# Reshaping an antibody against a bacterial DUF1059 protein

We start with an antibody Fv, a heavy chain (HC) paired with a light chain (LC), sitting on a largely helical face of a bacterial DUF1059 domain-containing protein. Every structure and binding outcome here is computed, and nothing has been measured.

The target: MTNKISENSNRVKKITCRAMGGACDHEITGETADEMIQKSQQHGMEAVNNGDQAHMEAMEKMKNMSPEDQGKFGEDFKNKFDSLSDA

The starting design: VH: DVQLVESGGGLVQPGGSRKLSCAASGFTFSSYNMHWVRQAPEMGLEWVAYISKGGKGSYYGDTVKGRFTISRDNPKNTLFLQMTSLRSEDTAMYYCARFYFDVKKLYLRMDYWGQGTSVTVSS VL: NIMLTQSPSSLAVSAGERVTMSCKSTQSYNYFFNLKHFLAWYQQKPGQSPKLLIYWASTRFSGVPDRFTGSGSGTDFTLTINSVQPEDLAVYYCHQDFGRQTFGGGTKLEIK

In silico complex, binder last:
């Protein structure tokens, strides 16, 4: 079986919570954009659940974006995924 | 087996203060975020406030922000709502509710509620 | 802020009938936070406190009869009772439990 996904596209990528719209420098890692989005959501919601005001404010700011801007944010992340730093 | 029992309601004059309590039993209180929700007579439900399990974060509905303070005493398994500058529109049944959160599945819900305590703000 | 609009405000049906009620939100799709994940339904019988029926838009809470079904996505959600029983007389509230909490105005179900 020939794997046509490049070795770089299979590498683990990293980004900060803040760069994904959060409130801290915690590092989010993943092999796909969807994995990183899910981990970012889990991190943000866990921080809010533990009483972190900065993450609550960040999540409310994201919630108050228009649906179009929220969609552009997610689409832009997926488009830049391959250019993210390797973990 | 989970039980939440509110107390401290009653009649209070406008501008007055009152502190509500919610006694919890049947679960590890310190592991759960807690909420206050109110219901004016013949009206729907209105979220009032929530506090994180460690007591470090608290969040308020717009109609009570600046006037109400949510707090908890985890060793005593008790949730509180300190109300000040009370107005007639604060007249309601006040419920405490337990908030379940599973971070891995992202499940969120107010799964158990108390029976409520009534606050009437009247001259 | 997400606002939830429930309809109808009230309805009356005979026991055994199928009932559908609606909950619509002002927010549509959120790329990181799907409203479906945070949408719950509560039942409040006369003189009682609210009780959880459904969370995650469609997952029944423990002990809830399977005649109660939640569905929907995006901004449009429904609660269906397949065969209404006399004990289902209540007000039903939808609720958004992400961040700042929001309840709908309620749907009152009466049994003829």
């Amino acid at each position: 079986m020939t794997n046509k996904i490049s070795e770089n596209s299979n590498r683990v990528k990293k980004i900060t919570c803040r760069a994904m719209g959060g409130a801290c420098d915690h590092e989010i890692t993943g092999e796909t954009a969807d994995e990183m989005i899910q981990k970012s959501q889990q991190h943000g919601m866990e921080a809010v659940n533990n009483g972190d005001q900065a993450h609550m404010e960040a999540m409310e700011k994201m919630k108050n974006m228009s649906p179009e801007d929220q969609g552009k944010f997610g689409e832009d992340f997926k488009n830049k995924f391959d250019s993210l730093s390797d973990a | 087996d989970v039980q939440l029992v509110e107390s401290g309601g009653g009649l209070v004059q406008p501008g007055g203060s009152r502190k509500l309590s919610c006694a919890a039993s049947g679960f590890t209180f310190s592991s759960y975020n807690m909420h206050w929700v109110r219901q004016a007579p013949e009206m729907g439900l209105e979220w009032v406030a929530y506090i994180s399990k460690g007591g470090k974060g608290s969040y308020y509905g717009d109609t009570v922000k600046g006037r109400f303070t949510i707090s908890r005493d985890n060793p005593k398994n008790t949730l509180f709502l300190q109300m000040t500058s009370l107005r007639s529109e604060d007249t309601a049944m006040y419920y405490c509710a337990r908030f379940y959160f599973d971070v891995k599945k992202l499940y969120l819900r107010m799964d158990y509620w108390g029976q409520g305590t009534s606050v009437t703000v009247s001259s | 802020n997400i606002m939830l609009t429930q309809s109808p405000s009230s309805l009356a049906v005979s026991a055994g009938e199928r009932v559908t009620m609606s909950c619509k939100s002002t927010q549509s799709y959120n790329y990181f936070f799907n409203l479906k994940h945070f949408l719950a339904w509560y039942q409040q019988k006369p003189g009682q406190s609210p009780k959880l029926l459904i969370y995650w838009a469609s997952t029944r809470f423990s002990g809830v009869p399977d005649r109660f079904t939640g569905s929907g996505s995006g901004t449009d959600f429904t609660l269906t009772i397949n065969s209404v029983q006399p004990e289902d007389l209540a007000v039903y509230y939808c609720h958004q439990d992400f961040g700042r909490q929001t309840f709908g105005g309620g749907t009152k179900l009466e049994i003829k």

Numbering runs sequentially along each chain, and residues without an HC or LC label belong to the target. The HC loops cover the stretch from Gln42 to Met56, with HC Phe101, HC Leu106 and HC Leu108 gathered around Met45. LC Phe32 in CDR-L1 lies against Met20, Ile37, Met62 and Phe73, while CDR-L3 meets Met59, Glu60 and Lys63.

We compare each candidate with the reference, the best design so far.

## HC S52I and HC F101T

With these swaps in CDR-H2 and CDR-H3, predicted affinity falls. HC Ile52 only grazes the target, as the serine did. HC Phe101 rests on Met45, Glu46 and Asn49, whereas the small, polar threonine just brushes Asn49. Lost packing is a plausible cause.

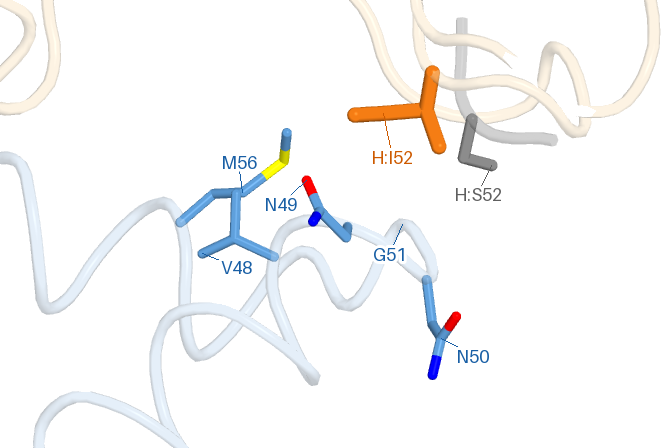
HC S52I near Val48, Asn49 and Asn50, with the old side chain gray, the new one orange and target residues blue. Each close-up shows one of several predicted models, with close polar atoms joined by dashes; the text goes by what most predictions agree on, which may be fewer bonds.

## HC Y59R, HC F101V and HC L106Q

This trio leaves predicted affinity about level, so the reference stays. HC Arg59, in CDR-H2, gives up Gln53 but forms a salt bridge with Glu60. In CDR-H3, HC Val101 keeps only Asn49 and HC Gln106 only Met45. The charge pair may offset the thinner packing.

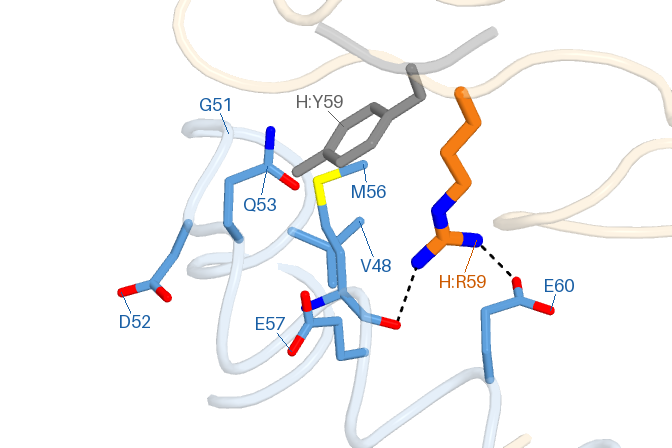
HC Y59R with Gln53, Met56 and Glu60.

## HC L106I, HC L108H and LC N30S

Together, these are expected to hurt. HC Ile106 lets go of Met45, although HC His108 still touches it. In CDR-L1, the shorter serine loses the asparagine's hydrogen bond to Gln70. We cannot separate these effects.

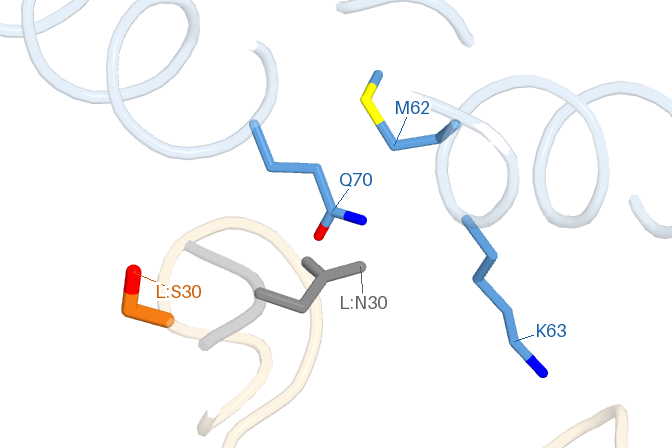
LC N30S with Met62, Lys63 and Gln70.

## LC R100P

Proline at this CDR-L3 position brings a predicted loss. It still lies against Glu60, and its backbone bonds to Lys63, but the backbone hydrogen bond to Glu60 disappears. Proline has no amide hydrogen to donate and no positive charge to complement glutamate, and either could matter.

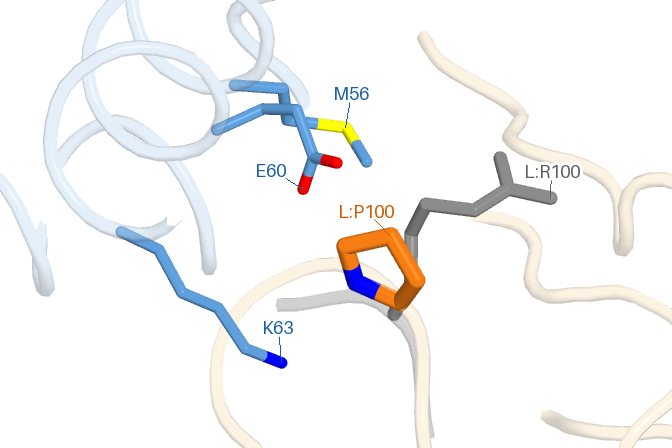
LC R100P beside Glu60 and Lys63.

## LC S28K

Predicted affinity hardly moves, and we keep the reference. The CDR-L1 serine has no lasting contact, while lysine reaches Pro67. Meanwhile LC Phe32 slips off Ile37, perhaps cancelling any benefit.

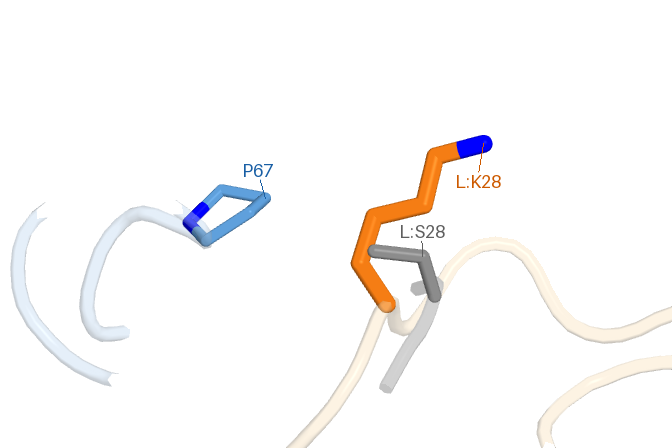
LC S28K next to Pro67.

## HC K56T

This CDR-H2 swap is expected to make little difference, and it is set aside. Lysine skims Asn50 and Gly51, and threonine skims only Asn50, so the position appears peripheral.

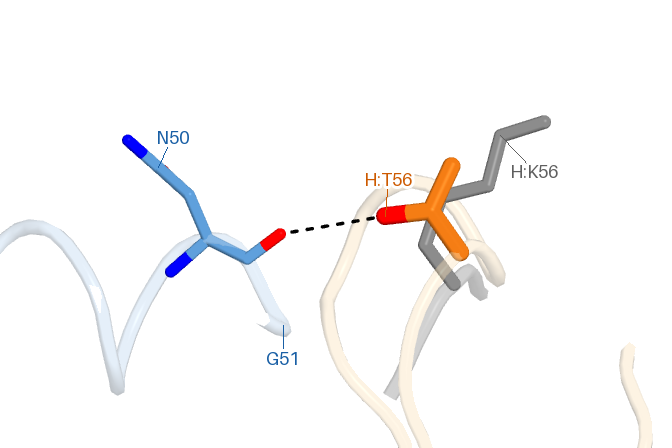
HC K56T near Asn50 and Gly51.

## HC N33D, LC F32L and LC G99A

Here predicted affinity falls sharply. The candidate has no reliable placement, so we can only reason from the old contacts. HC Asn33 in CDR-H1 bonds to the backbone of Asn49, and aspartate's side chain cannot donate such a bond. Leucine may underfill the hydrophobic patch around LC Phe32, while LC Gly99 scarcely meets the target. Blame remains uncertain.

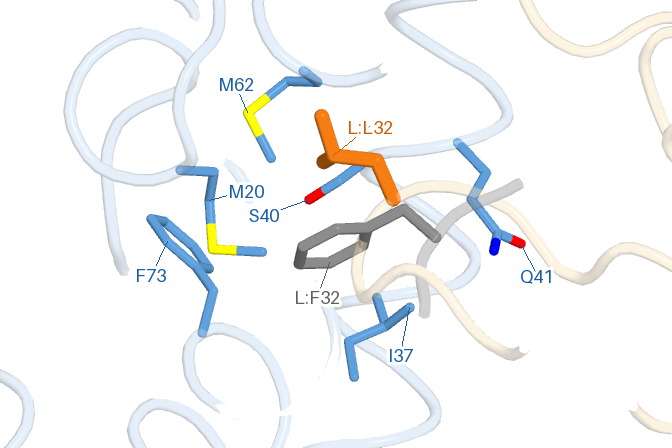
LC F32L among Met20, Ile37, Met62 and Phe73.

## HC S58T, LC N30S and LC R100P

The result is a large predicted loss, with no trustworthy pose. The original residues hydrogen-bond to Gln53, Gln70 and Glu60, respectively. The proline is already unfavorable alone, but we cannot tell what the others add.

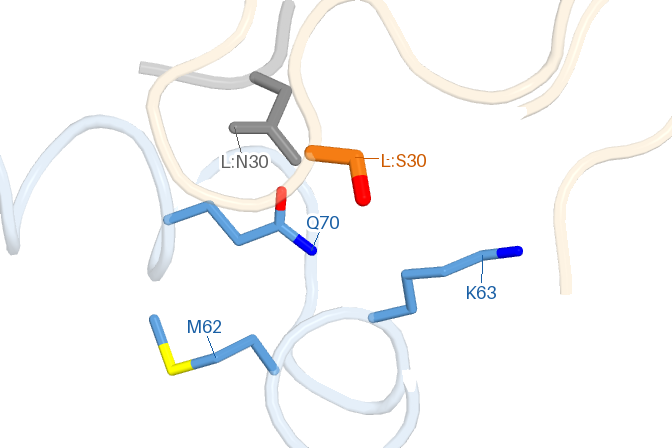
LC N30S near Lys63 and Gln70.

## HC S52T and LC G99R

This pair is expected to hurt badly. Both original residues make only glancing contact, and the new pose is too uncertain to read. A long, charged arginine may fit poorly beside Met56, though that is conjecture.

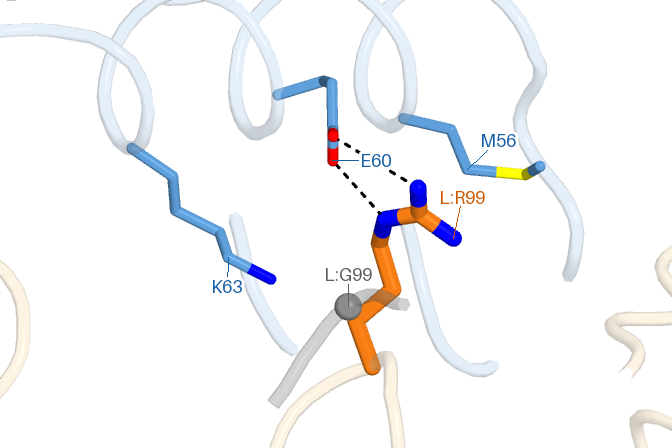
LC G99R with Met56, Glu60 and Lys63.

## HC L106S and LC N30Y

We see no clear predicted gain or loss, and the reference stands. HC Ser106 keeps Met45 but leaves Gln42. LC Tyr30 spreads over Met59, Met62 and Lys63 while its backbone bonds to Gln70, possibly compensating.

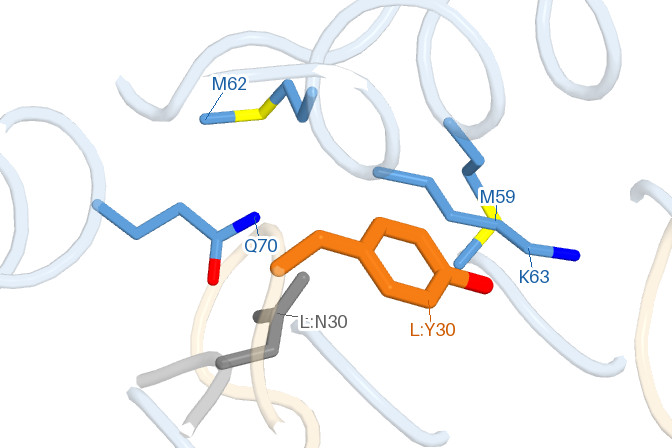
LC N30Y with Met59, Met62, Lys63 and Gln70.

## HC Y59S and LC N30Q

Predicted affinity drops. Serine removes the ring lying on Gln53 and Met56, and glutamine lengthens the side chain that bonds to Gln70. Without a dependable pose, the cause stays open.

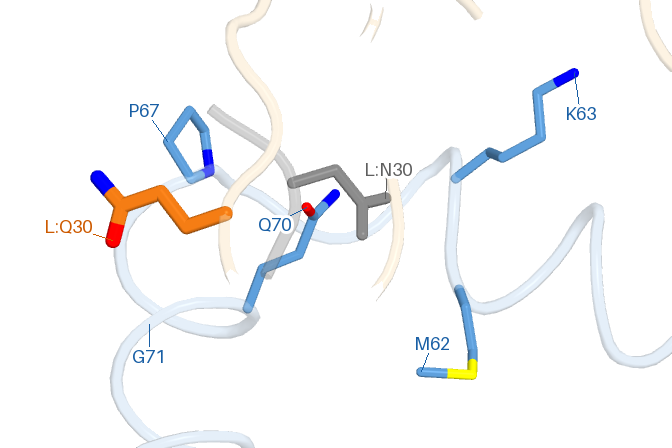
LC N30Q near Pro67, Gln70 and Gly71.

## LC N30S and LC G99L

Predicted affinity rises, and both swaps enter the reference. LC Ser30 bonds to Gln70 through its backbone. Where glycine merely brushes Met56 and Glu60, LC Leu99 nestles against Val48, Met56, Met59 and Glu60. Covering this mostly hydrophobic surface is an attractive explanation, although leucine is not tested alone.

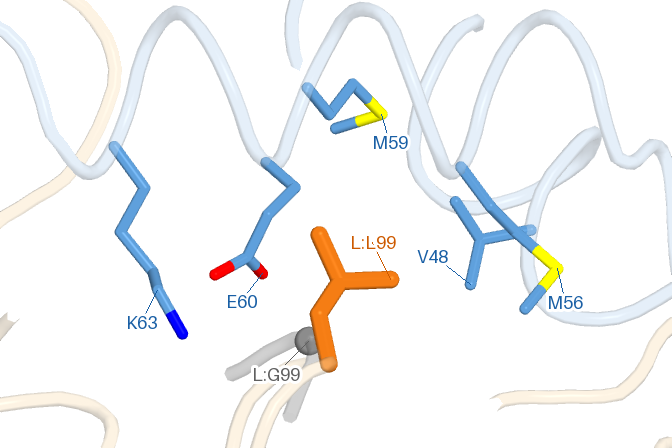
LC G99L among Val48, Met56, Met59 and Glu60.

## LC Y31R and LC F98M

These swaps, in CDR-L1 and CDR-L3, give a predicted loss. LC Arg31 trades the tyrosine's packing on Ile37 and Gly74 for a salt bridge with Asp34, but also approaches the like charge of Lys78. LC Met98 retains Met45 and Met59 yet loses the backbone bond to Lys63. The salt bridge apparently cannot cover these costs.

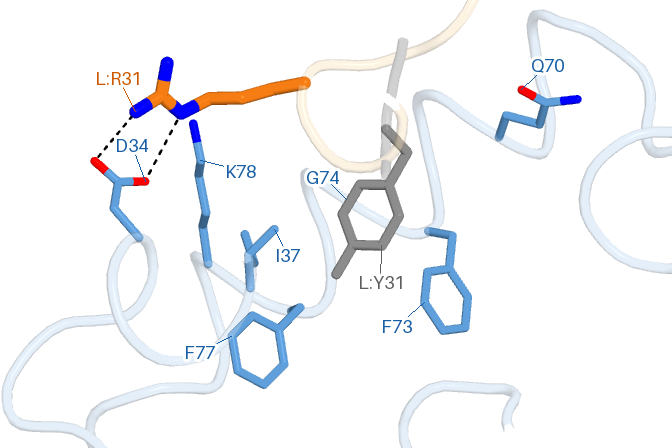
LC Y31R with Asp34, Ile37 and Lys78.

## HC F101I

This single swap is expected to help, and we carry it forward. Isoleucine touches the same Met45, Val48 and Asn49 as phenylalanine, so its partners do not explain the gain. Its shape may let neighbors settle, since HC Leu106 now reaches Gln42. The smaller threonine and valine both miss Met45.

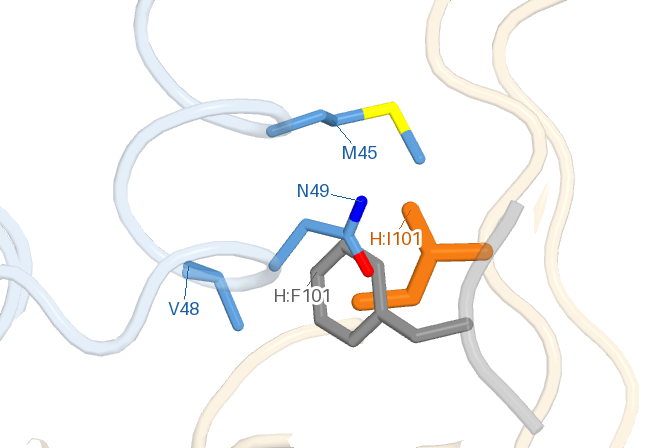
HC F101I beside Met45, Val48 and Asn49.

## HC F99L, HC L108V and LC Y31P

These bring a predicted gain, and all three join the reference. In CDR-H3, HC position 99 has no lasting target contact before or after, and HC Val108 draws back from Met45. LC Tyr31, by now lying on Gly21, Met59 and Met62, gives way to a proline that contacts Met20, Met62 and Phe73, with a backbone bond to Ser40. Proline may brace the loop against this hydrophobic patch, but the credit belongs to the group.

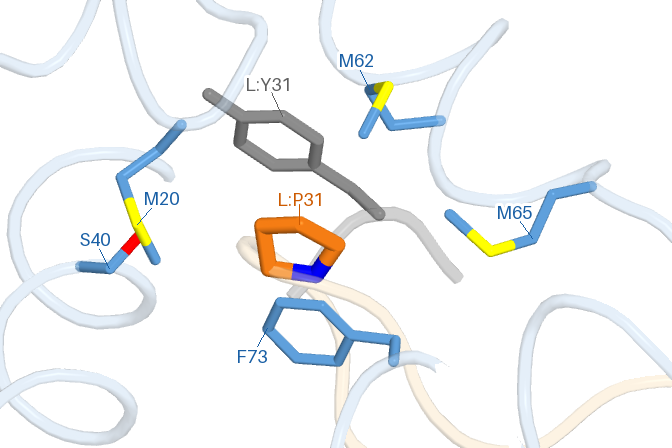
LC Y31P with Met20, Ser40, Met62 and Phe73, the old binder laid onto the new pose.

## HC I101V, LC Y29F and LC S30R

With this combination, predicted affinity falls. HC Val101 loses Met45. LC Phe29 touches Lys63, giving up the tyrosine's packing on Ile37 and Phe73 and its backbone bond to Gln70. LC Arg30 forfeits the serine's backbone bond, which the reference now makes to Gln41. CDR-L1 seems to have shifted out of its seat.

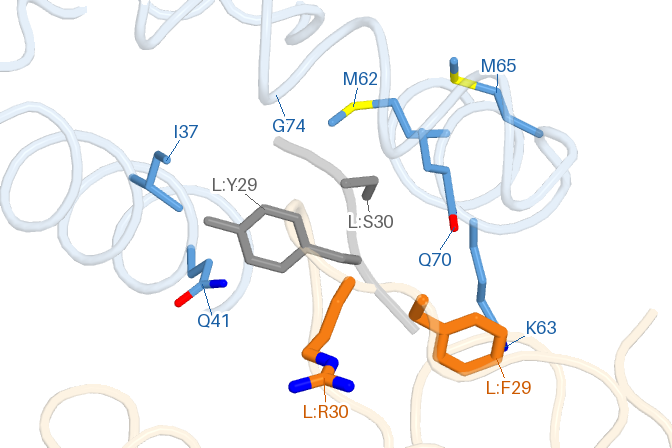
LC Y29F and LC S30R with Ile37, Gln41, Lys63 and Gln70.

## What this target wants

The best design carries HC F99L, F101I and L108V with LC N30S, Y31P and G99L. Its predicted affinity is far above the start's, though its modelled interface is only moderately certain.

Its sequence: VH: DVQLVESGGGLVQPGGSRKLSCAASGFTFSSYNMHWVRQAPEMGLEWVAYISKGGKGSYYGDTVKGRFTISRDNPKNTLFLQMTSLRSEDTAMYYCARLYIDVKKLYVRMDYWGQGTSVTVSS VL: NIMLTQSPSSLAVSAGERVTMSCKSTQSYSPFFNLKHFLAWYQQKPGQSPKLLIYWASTRFSGVPDRFTGSGSGTDFTLTINSVQPEDLAVYYCHQDFLRQTFGGGTKLEIK

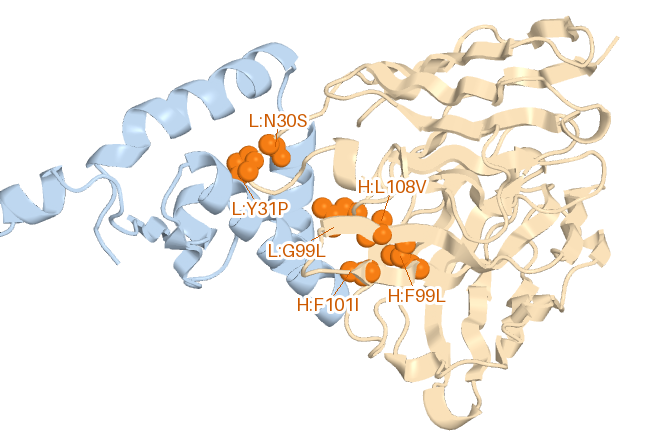
The whole complex, with the target pale blue, the binder pale orange and side chains that differ from the start as orange spheres.

The predictions favor hydrophobic cover for this methionine-rich face. That means isoleucine at HC 101 against Met45, flanked by HC Val103 and HC Leu106, and leucine at LC 99 against Val48, Met56 and Met59, beside aromatic LC Phe98. In CDR-L1, the rings of LC Tyr29, LC Pro31 and LC Phe32 share the patch formed by Met20, Ile37, Met62 and Phe73.

Polar anchors complete the modelled fit: HC Asn33 bonds to Asn49, the backbone of LC Ser30 to Gln41, and LC Arg100 pairs with Glu60.

The clearest thing to avoid is proline at LC 100. More tentatively, because they come only in combinations, the predictions discourage side chains too short to reach Met45 from HC 101, and arginine at LC 30, 31 or 99.